# A nanobody against a DUF1643 domain-containing protein

A methionine on one of the target's helices is the landmark of this site, where CDR1, CDR3 and the framework of the starting nanobody meet. The target is a DUF1643 domain-containing protein from Burkholderiaceae, and the sequence shown may be a single domain of it. All structures and binding changes described here are computed, with none measured at the bench.

Target sequence: MKRLITQALDGEAGCILSDCEQYRYRLWREWDRSAPGLGFIMLNPSSADHQVNDPTITRCLQRALAGKYGRLEVVNLFPLRSTDPDGLLTHPAPLGDRPDRNECAIMDALDRCSLVICAWGAHKAAPARAAEVLRIVRMCGRGNLLYHLGLNKDGSPKHPLYIAKTKRPEPFTSIPVTQVNREYAPHR

Starting nanobody: EVQLVESGGGLVQPGGSLTLSCAASGSTSGIIFMAWYRQAPGKKRELVAGILSRGIKYYMDSVKGRFTISRDNAKNSVYLQMNSLRAEDTAVYYCAALARVPEYVVEEYWGQGTLVTVSS

In silico complex, binder last:
Amino acid sequence: MKRLITQALDGEAGCILSDCEQYRYRLWREWDRSAPGLGFIMLNPSSADHQVNDPTITRCLQRALAGKYGRLEVVNLFPLRSTDPDGLLTHPAPLGDRPDRNECAIMDALDRCSLVICAWGAHKAAPARAAEVLRIVRMCGRGNLLYHLGLNKDGSPKHPLYIAKTKRPEPFTSIPVTQVNREYAPHR
Amino acid sequence: EVQLVESGGGLVQPGGSLTLSCAASGSTSGIIFMAWYRQAPGKKRELVAGILSRGIKYYMDSVKGRFTISRDNAKNSVYLQMNSLRAEDTAVYYCAALARVPEYVVEEYWGQGTLVTVSS
Repeated sequence: MKRLITQALDGEAGCILSDCEQYRYRLWREWDRSAPGLGFIMLNPSSADHQVNDPTITRCLQRALAGKYGRLEVVNLFPLRSTDPDGLLTHPAPLGDRPDRNECAIMDALDRCSLVICAWGAHKAAPARAAEVLRIVRMCGRGNLLYHLGLNKDGSPKHPLYIAKTKRPEPFTSIPVTQVNREYAPHR
Repeated sequence: EVQLVESGGGLVQPGGSLTLSCAASGSTSGIIFMAWYRQAPGKKRELVAGILSRGIKYYMDSVKGRFTISRDNAKNSVYLQMNSLRAEDTAVYYCAALARVPEYVVEEYWGQGTLVTVSS
């Protein structure tokens, strides 16, 4: 794993990538160590890294600043970097280059946060994987941190780009139970 | 499948100590989380302590500073050191594991439990 950092007078920016750089396990921005962190769990990473924001990370950062947080933490259901989420359905290893690495990154990030926004959207890769991640978060005693910015018709939490910056987070206390989705497990 | 076998429960005086052990066997390579839960009569089962495969530890507030979870990856075993025990710690203690299985399914595995009684 590569831990990439940019230091600035106002704080630290960083990310954790796999050695092959196909996976981003964690991204953070810190500007005030004395204030709590805001976390996001999204579907999968796009182009942002330790130096560059994308439009989604910029929206997340703006919300964290407006909420008087001191840190942004971004993790994903899938660590696979792709601008097209349909790639999650066909990739042979969408969950990472090693077992448990993404789950550990999620839990590490959540320990830096006082509130975590679930925001992975309605893509069909999400339901089975979201159930797995949320079960881990609950068994680790961190389910009370989970919030959303509104739900789609299928119960999935909305992506932050499509939500007014003034929308207040609501507790994410019920998660639809789904059967195993075989579509993203094509390889034995 | 994963099988979990607990040991180390028993009767102890207030202020005393016990060590609980849990050995995992079977298909253990997919284990991502192991934990101790407890259930007192008439109460819901609650997380006491948990440990991720990379050694990150979680504790309920009432046991912080008194209980320590540890893991031996070579033995696929998890331990709960319980110090400064109180009557309120009386419960059946369960070992639990969360494991990824080949079908991209996460399954929970539970031991049969070991009774801890803090008498007084």

That methionine, M139, forms a hydrophobic patch with target I136 and C140, covered by binder I32, F33, Y37, L47, Y58 and L98. CDR2 also reaches the target helix bearing C104 and M107. In CDR3, R100 pairs with target E103 and E132, and E108 pairs with target R135.

## CDR2 and the charged residues of CDR3

The first design carries Y58I in CDR2, which on this prediction would make binding weaker. The tyrosine rests against target M107 and C140, whereas the isoleucine variant cannot be placed reliably on the target. In this background, the ring may supply coverage that isoleucine cannot. The starting design remains the best so far.

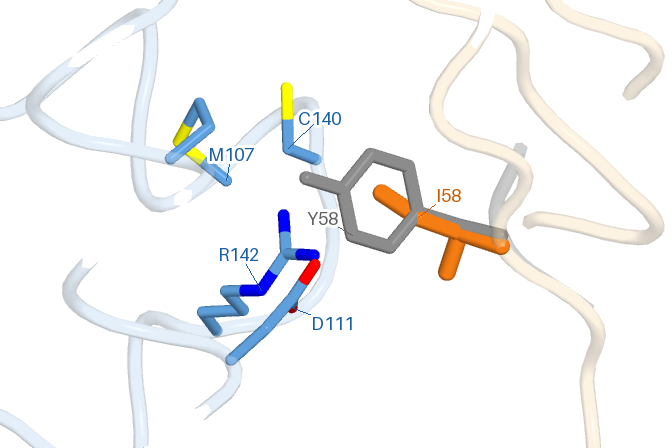
Y58I beside target M107, D111, C140 and R142, with the old side chain in gray, the new one in orange and target residues in blue. The close-ups each come from a single predicted structure, whose polar contacts are dashed; the description keeps to bonds found in a majority of the models.

Variant E108K, in CDR3, is predicted to be a compromised binder. The glutamate forms a salt bridge with target R135 and touches M139, and with lysine no dependable binding mode emerges. Turning an attraction to arginine into a repulsion is the likely cause, and the glutamate stays.

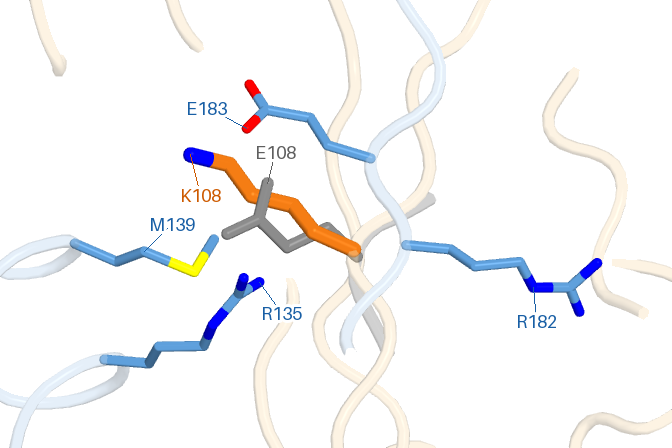
E108K with target R135, M139, R182 and E183.

For I56Y in CDR2, the computed verdict is beneficial. Isoleucine only grazes target C104 and D108, while tyrosine lies across C104, M107, D108, D111 and C140 and hydrogen-bonds to D111. A broad ring with a polar tip seems to suit this partly hydrophobic, partly acidic surface. The binder also shifts: its Y104 gains target A128 and R129, and its Y58 leaves target M107. I56Y is carried forward.

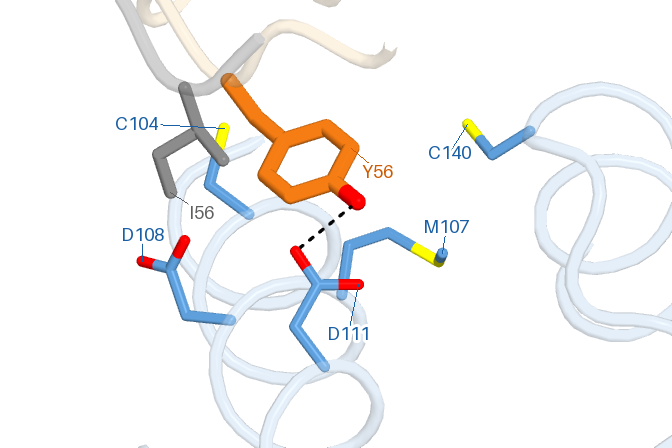
I56Y with target C104, M107, D108, D111 and C140.

For the R100N variant in CDR3, we'd expect binding to be far weaker than that of the best design so far. Although close to the like charge of target R129, the arginine now forms salt bridges with target D100, E103 and E132. Asparagine leaves the binder's placement uncertain, probably because a short, neutral side chain cannot serve this acidic cluster. The mutation is dropped.

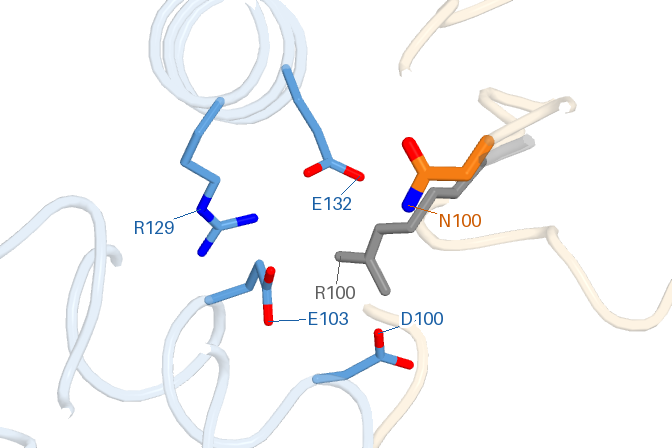
R100N laid onto the earlier design's pose, with target D100, E103, R129 and E132.

Assessed against the target, the E108W variant is modelled to bind much less strongly. Tryptophan cannot reproduce the glutamate's salt bridge to target R135, and no convincing complex results. Neighbouring target M139 might seem to invite a hydrophobic ring, but this result and the lysine one both suggest that the negative charge matters more. Binder E108 is retained.

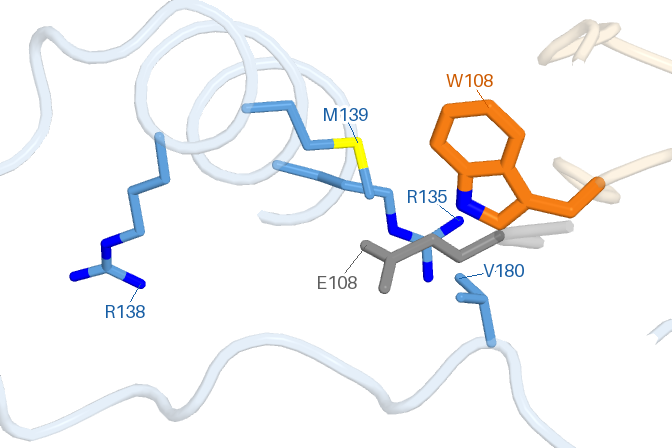
E108W with target R135, R138, M139 and V180.

## Around target M139 and C140

With Y58V, the binder is expected to bind far more tightly, and this becomes the best design so far. Valine keeps the tyrosine's contact with target C140. Elsewhere, binder Y37 regains a hydrogen bond to the backbone of target M139, and binder L52 reaches target M107.

The smaller side chain may let the binder settle better now that its Y56 covers target M107. That could explain the contrast with the chemically similar Y58I, which lacks Y56, but these designs do not separate the effect of the background from that of the side chain.

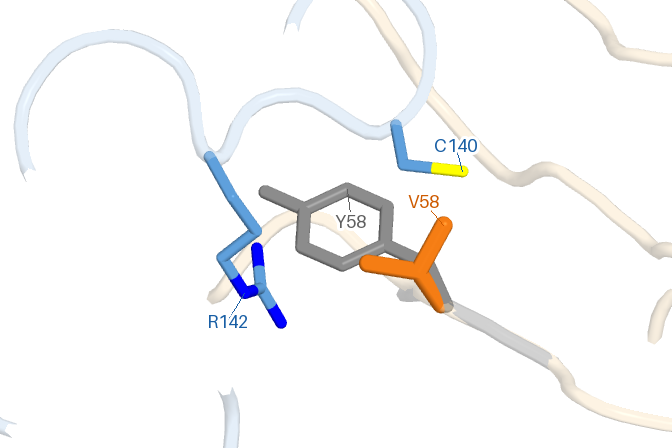
Y58V with target C140 and R142.

E108W, now made alongside Y56 and V58, would on this prediction make binding far weaker. The glutamate touches target R135, M139 and V180, whereas tryptophan keeps only M139 and forfeits the salt bridge. The binder moves, and although its Y56 gains target C140, its framework loses both the Y37 hydrogen bond and the L47 contact with that cysteine. The disruption thus appears to spread well beyond CDR3, and the mutation is left out.

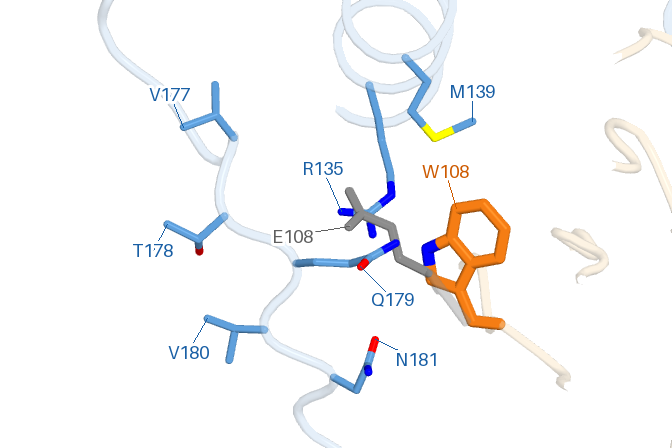
E108W with target R135, M139 and the stretch from V177 to N181.

## The tyrosines and arginine facing the helices

Variant Y56L behaves in the prediction as a severely compromised binder. The tyrosine spans target C104, M107, D108 and D111, with a hydrogen bond to the last, while the leucine variant has no well-defined position on the target. Hydrophobicity alone seems insufficient here, so Y56 stays.

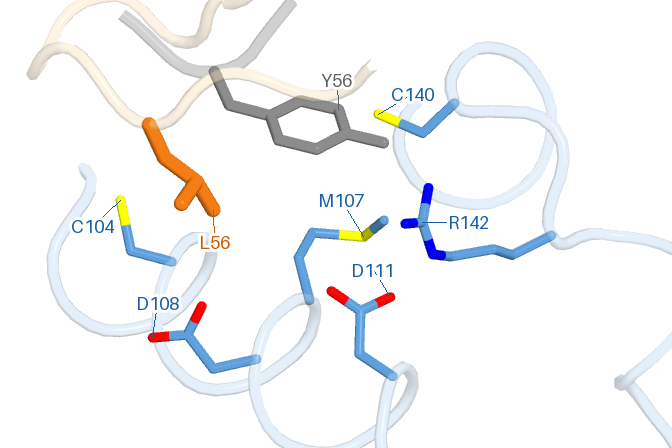
Y56L with target C104, M107, D108, D111, C140 and R142.

For Y104W in CDR3, the computed verdict is detrimental. Tyrosine sits against target loop residues F78 and L95 and helix residues A128, R129 and E132. Tryptophan holds no consistent contact with the target. Its larger ring may fit poorly there, and no other contact is gained in exchange. The tyrosine is kept.

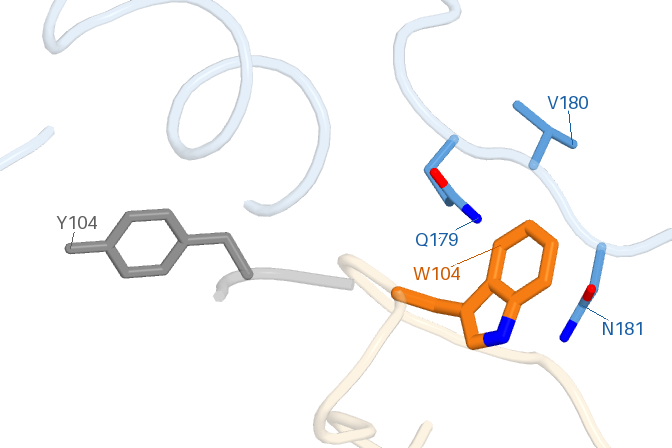
Y104W, with the old binder laid onto the new pose and target Q179, V180 and N181 drawn.

For the Y56F variant, we'd expect weaker binding than from the best design so far. Phenylalanine still meets target M107, D108 and D111, but loses the hydrogen bond to D111 and the contact with C104. The predicted penalty is smaller than with leucine, which suggests that ring and hydroxyl each contribute. The design is set aside.

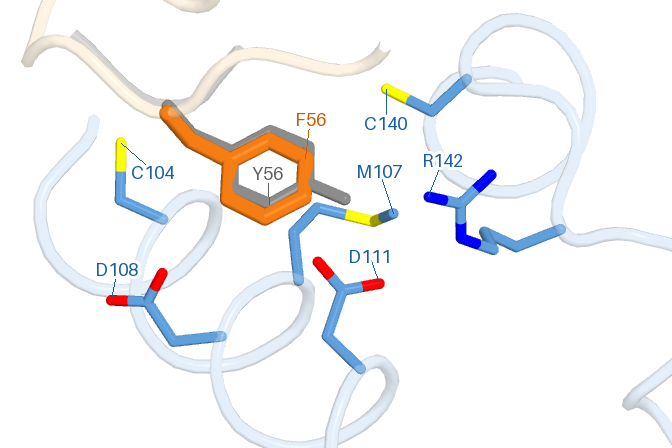
Y56F with target C104, M107, D108, D111, C140 and R142.

The R100L variant is modelled to bind the target far less strongly. Leucine gives up the arginine's salt bridges to target D100, E103 and E132, and the complex has no trustworthy arrangement. A polar and a hydrophobic replacement now fare alike, pointing to a need for positive charge, long reach or both. Binder R100 remains.

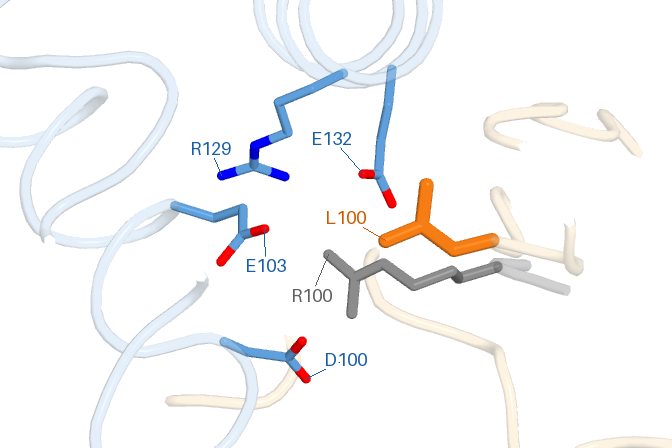
R100L laid onto the earlier design's pose, with target D100, E103, R129 and E132.

With Y56M, the binder is expected to bind much less tightly. Methionine offers neither the ring that lies along the target helix nor the hydroxyl that meets target D111, and the binding mode is left unresolved. As with leucine, a flexible hydrophobic chain appears to be a poor substitute, and tyrosine is retained.

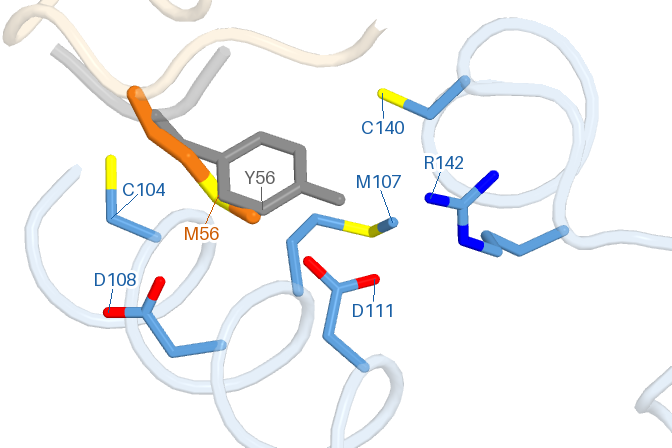
Y56M laid onto the earlier design's pose, with target C104, M107, D108, D111, C140 and R142.

## The rim and the hydrophobic centre

On this prediction, R54Q in CDR2 would leave binding about the same. Arginine sits near the like charges of target R98 and R101, touches D100 and R101, and hydrogen-bonds to the P99 backbone. Glutamine removes the repulsion, keeps that bond and touches target D100 and C104.

Binder Q54 and S53 both add backbone hydrogen bonds to target D100. However, binder R100 loses its salt bridge to that aspartate, and binder L52 loses target M107. The gains and losses may cancel, and the mutation is not carried forward.

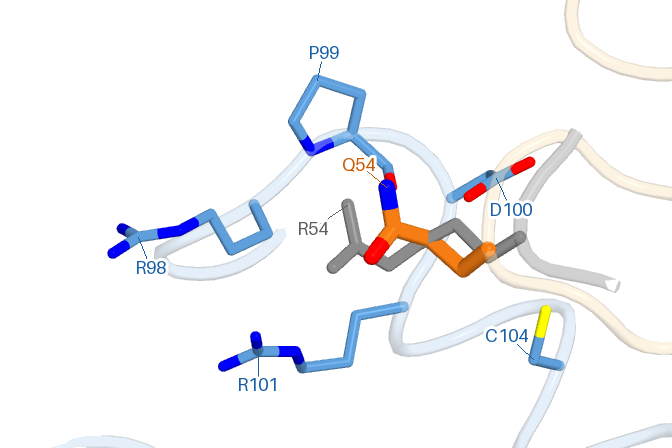
R54Q with target R98, P99, D100, R101 and C104.

For L52N in CDR2, the computed verdict is strongly detrimental. Leucine nestles against target E103, C104 and M107. Asparagine keeps the latter two and adds a hydrogen bond to target D108, but the binder shifts. Its I32 and F33 pick up target E103 and M107 respectively, while its R54 leaves target D100 and R101. The new bond probably does not repay the cost of burying a polar amide, so L52 stays.

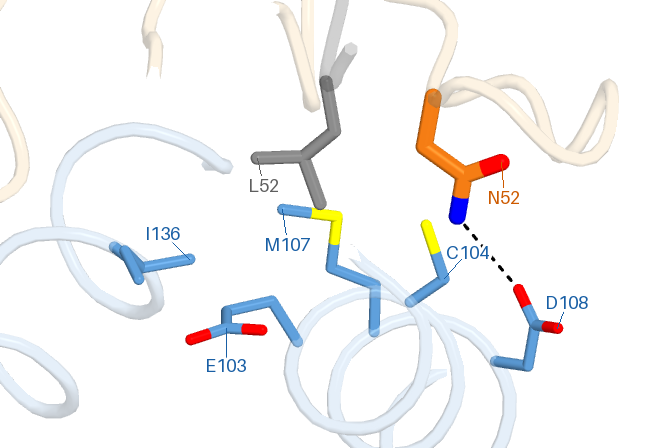
L52N with target E103, C104, M107, D108 and I136.

For the Y104V variant, we'd expect binding on par with the best design so far. Valine gives up the tyrosine's contacts with target F78, L95, A128, R129 and E132 and makes no lasting ones of its own. Its binder neighbour V105, however, moves against target A128, A131 and E132. This compensation, absent with tryptophan, may be why valine is tolerated. With no clear gain, Y104 is kept.

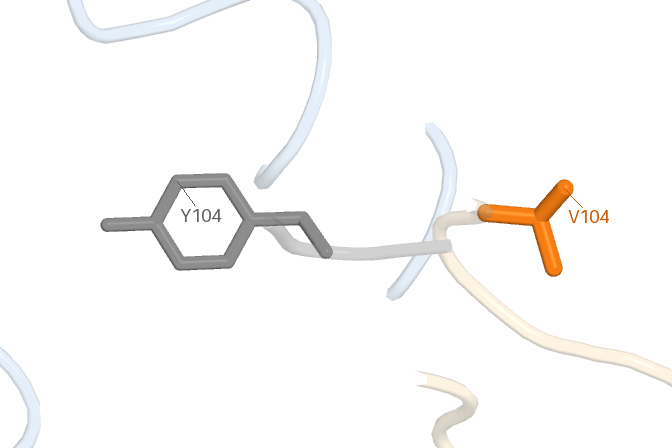
Y104V, with the old binder laid onto the new pose and no target residue close enough to be drawn.

The F33V variant, in CDR1, is modelled to bind the target more strongly and becomes the best design so far. Phenylalanine touches target M139 and C140, whereas valine touches I136 and M139, and binder Y56 takes up the cysteine. Binder I32, L52 and Y104 lose their respective contacts with target D100, M107 and F78. A compact side chain may fit the central patch better, though the contacts alone do not explain the gain.

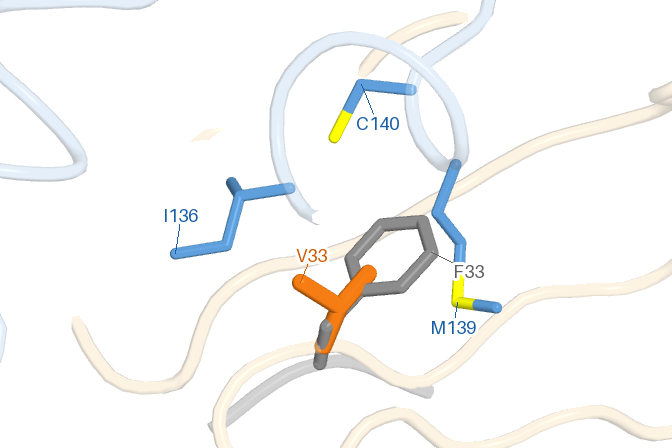
F33V with target I136, M139 and C140.

With R54G, the binder is expected to bind more tightly, and the mutation is kept. Arginine lies against target D100, R101 and C104, close to the positive charges of R98 and R101, while glycine only brushes D100 and C104. Binder S53 loses its hydrogen bond to target D100, and binder Y56 loses target C140.

Relief of repulsion may help, but glutamine also removes the charge and brings no predicted gain, albeit in a design without V33. Reduced bulk or greater backbone freedom in CDR2 may therefore contribute.

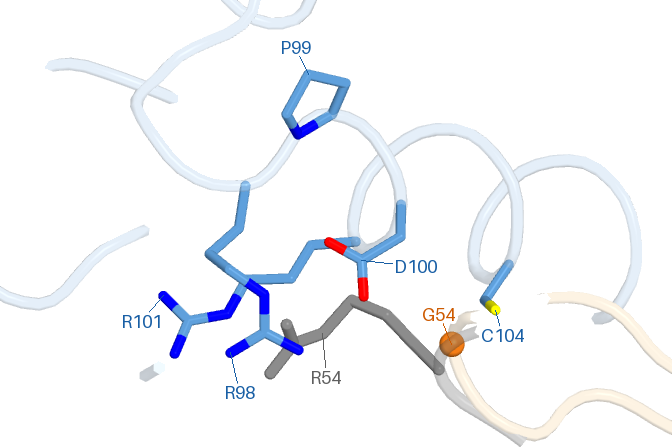
R54G with target R98, P99, D100, R101 and C104.

## The whole interface

The best design overall is F33V+R54G+I56Y+Y58V. It is predicted to bind far better than the starting nanobody, and its interface is modelled with confidence.

Final nanobody: EVQLVESGGGLVQPGGSLTLSCAASGSTSGIIVMAWYRQAPGKKRELVAGILSGGYKVYMDSVKGRFTISRDNAKNSVYLQMNSLRAEDTAVYYCAALARVPEYVVEEYWGQGTLVTVSS

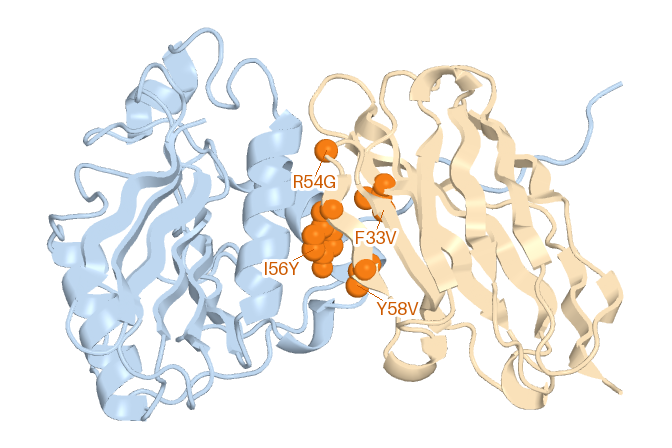
The final complex, with the target in pale blue, the binder in pale orange and the side chains that differ from the start as orange spheres.

The predictions favor a hydrophobic cover over target I136, M139 and C140, supplied by binder I32, V33, L47, V58 and L98, with binder Y37 hydrogen-bonded to the methionine's backbone. Valine is preferred to the original aromatic at binder positions 33 and 58, at least with Y56 present. Along the target helix from E103 to D111, they favor leucine at binder position 52 and tyrosine at 56, whose ring covers the helix and whose hydroxyl reaches D111.

They also favor complementary charges in CDR3: binder R100 for target E103 and E132, and binder E108 for target R135. At the rim, binder position 54 does best with glycine among the residues tried, and 104 accepts tyrosine or valine. The binder changes to avoid, on these predictions, are neutral replacements at 100, lysine or tryptophan at 108, asparagine at 52, tryptophan at 104, isoleucine at 58 in the starting background, and loss of either the ring or the hydroxyl at 56.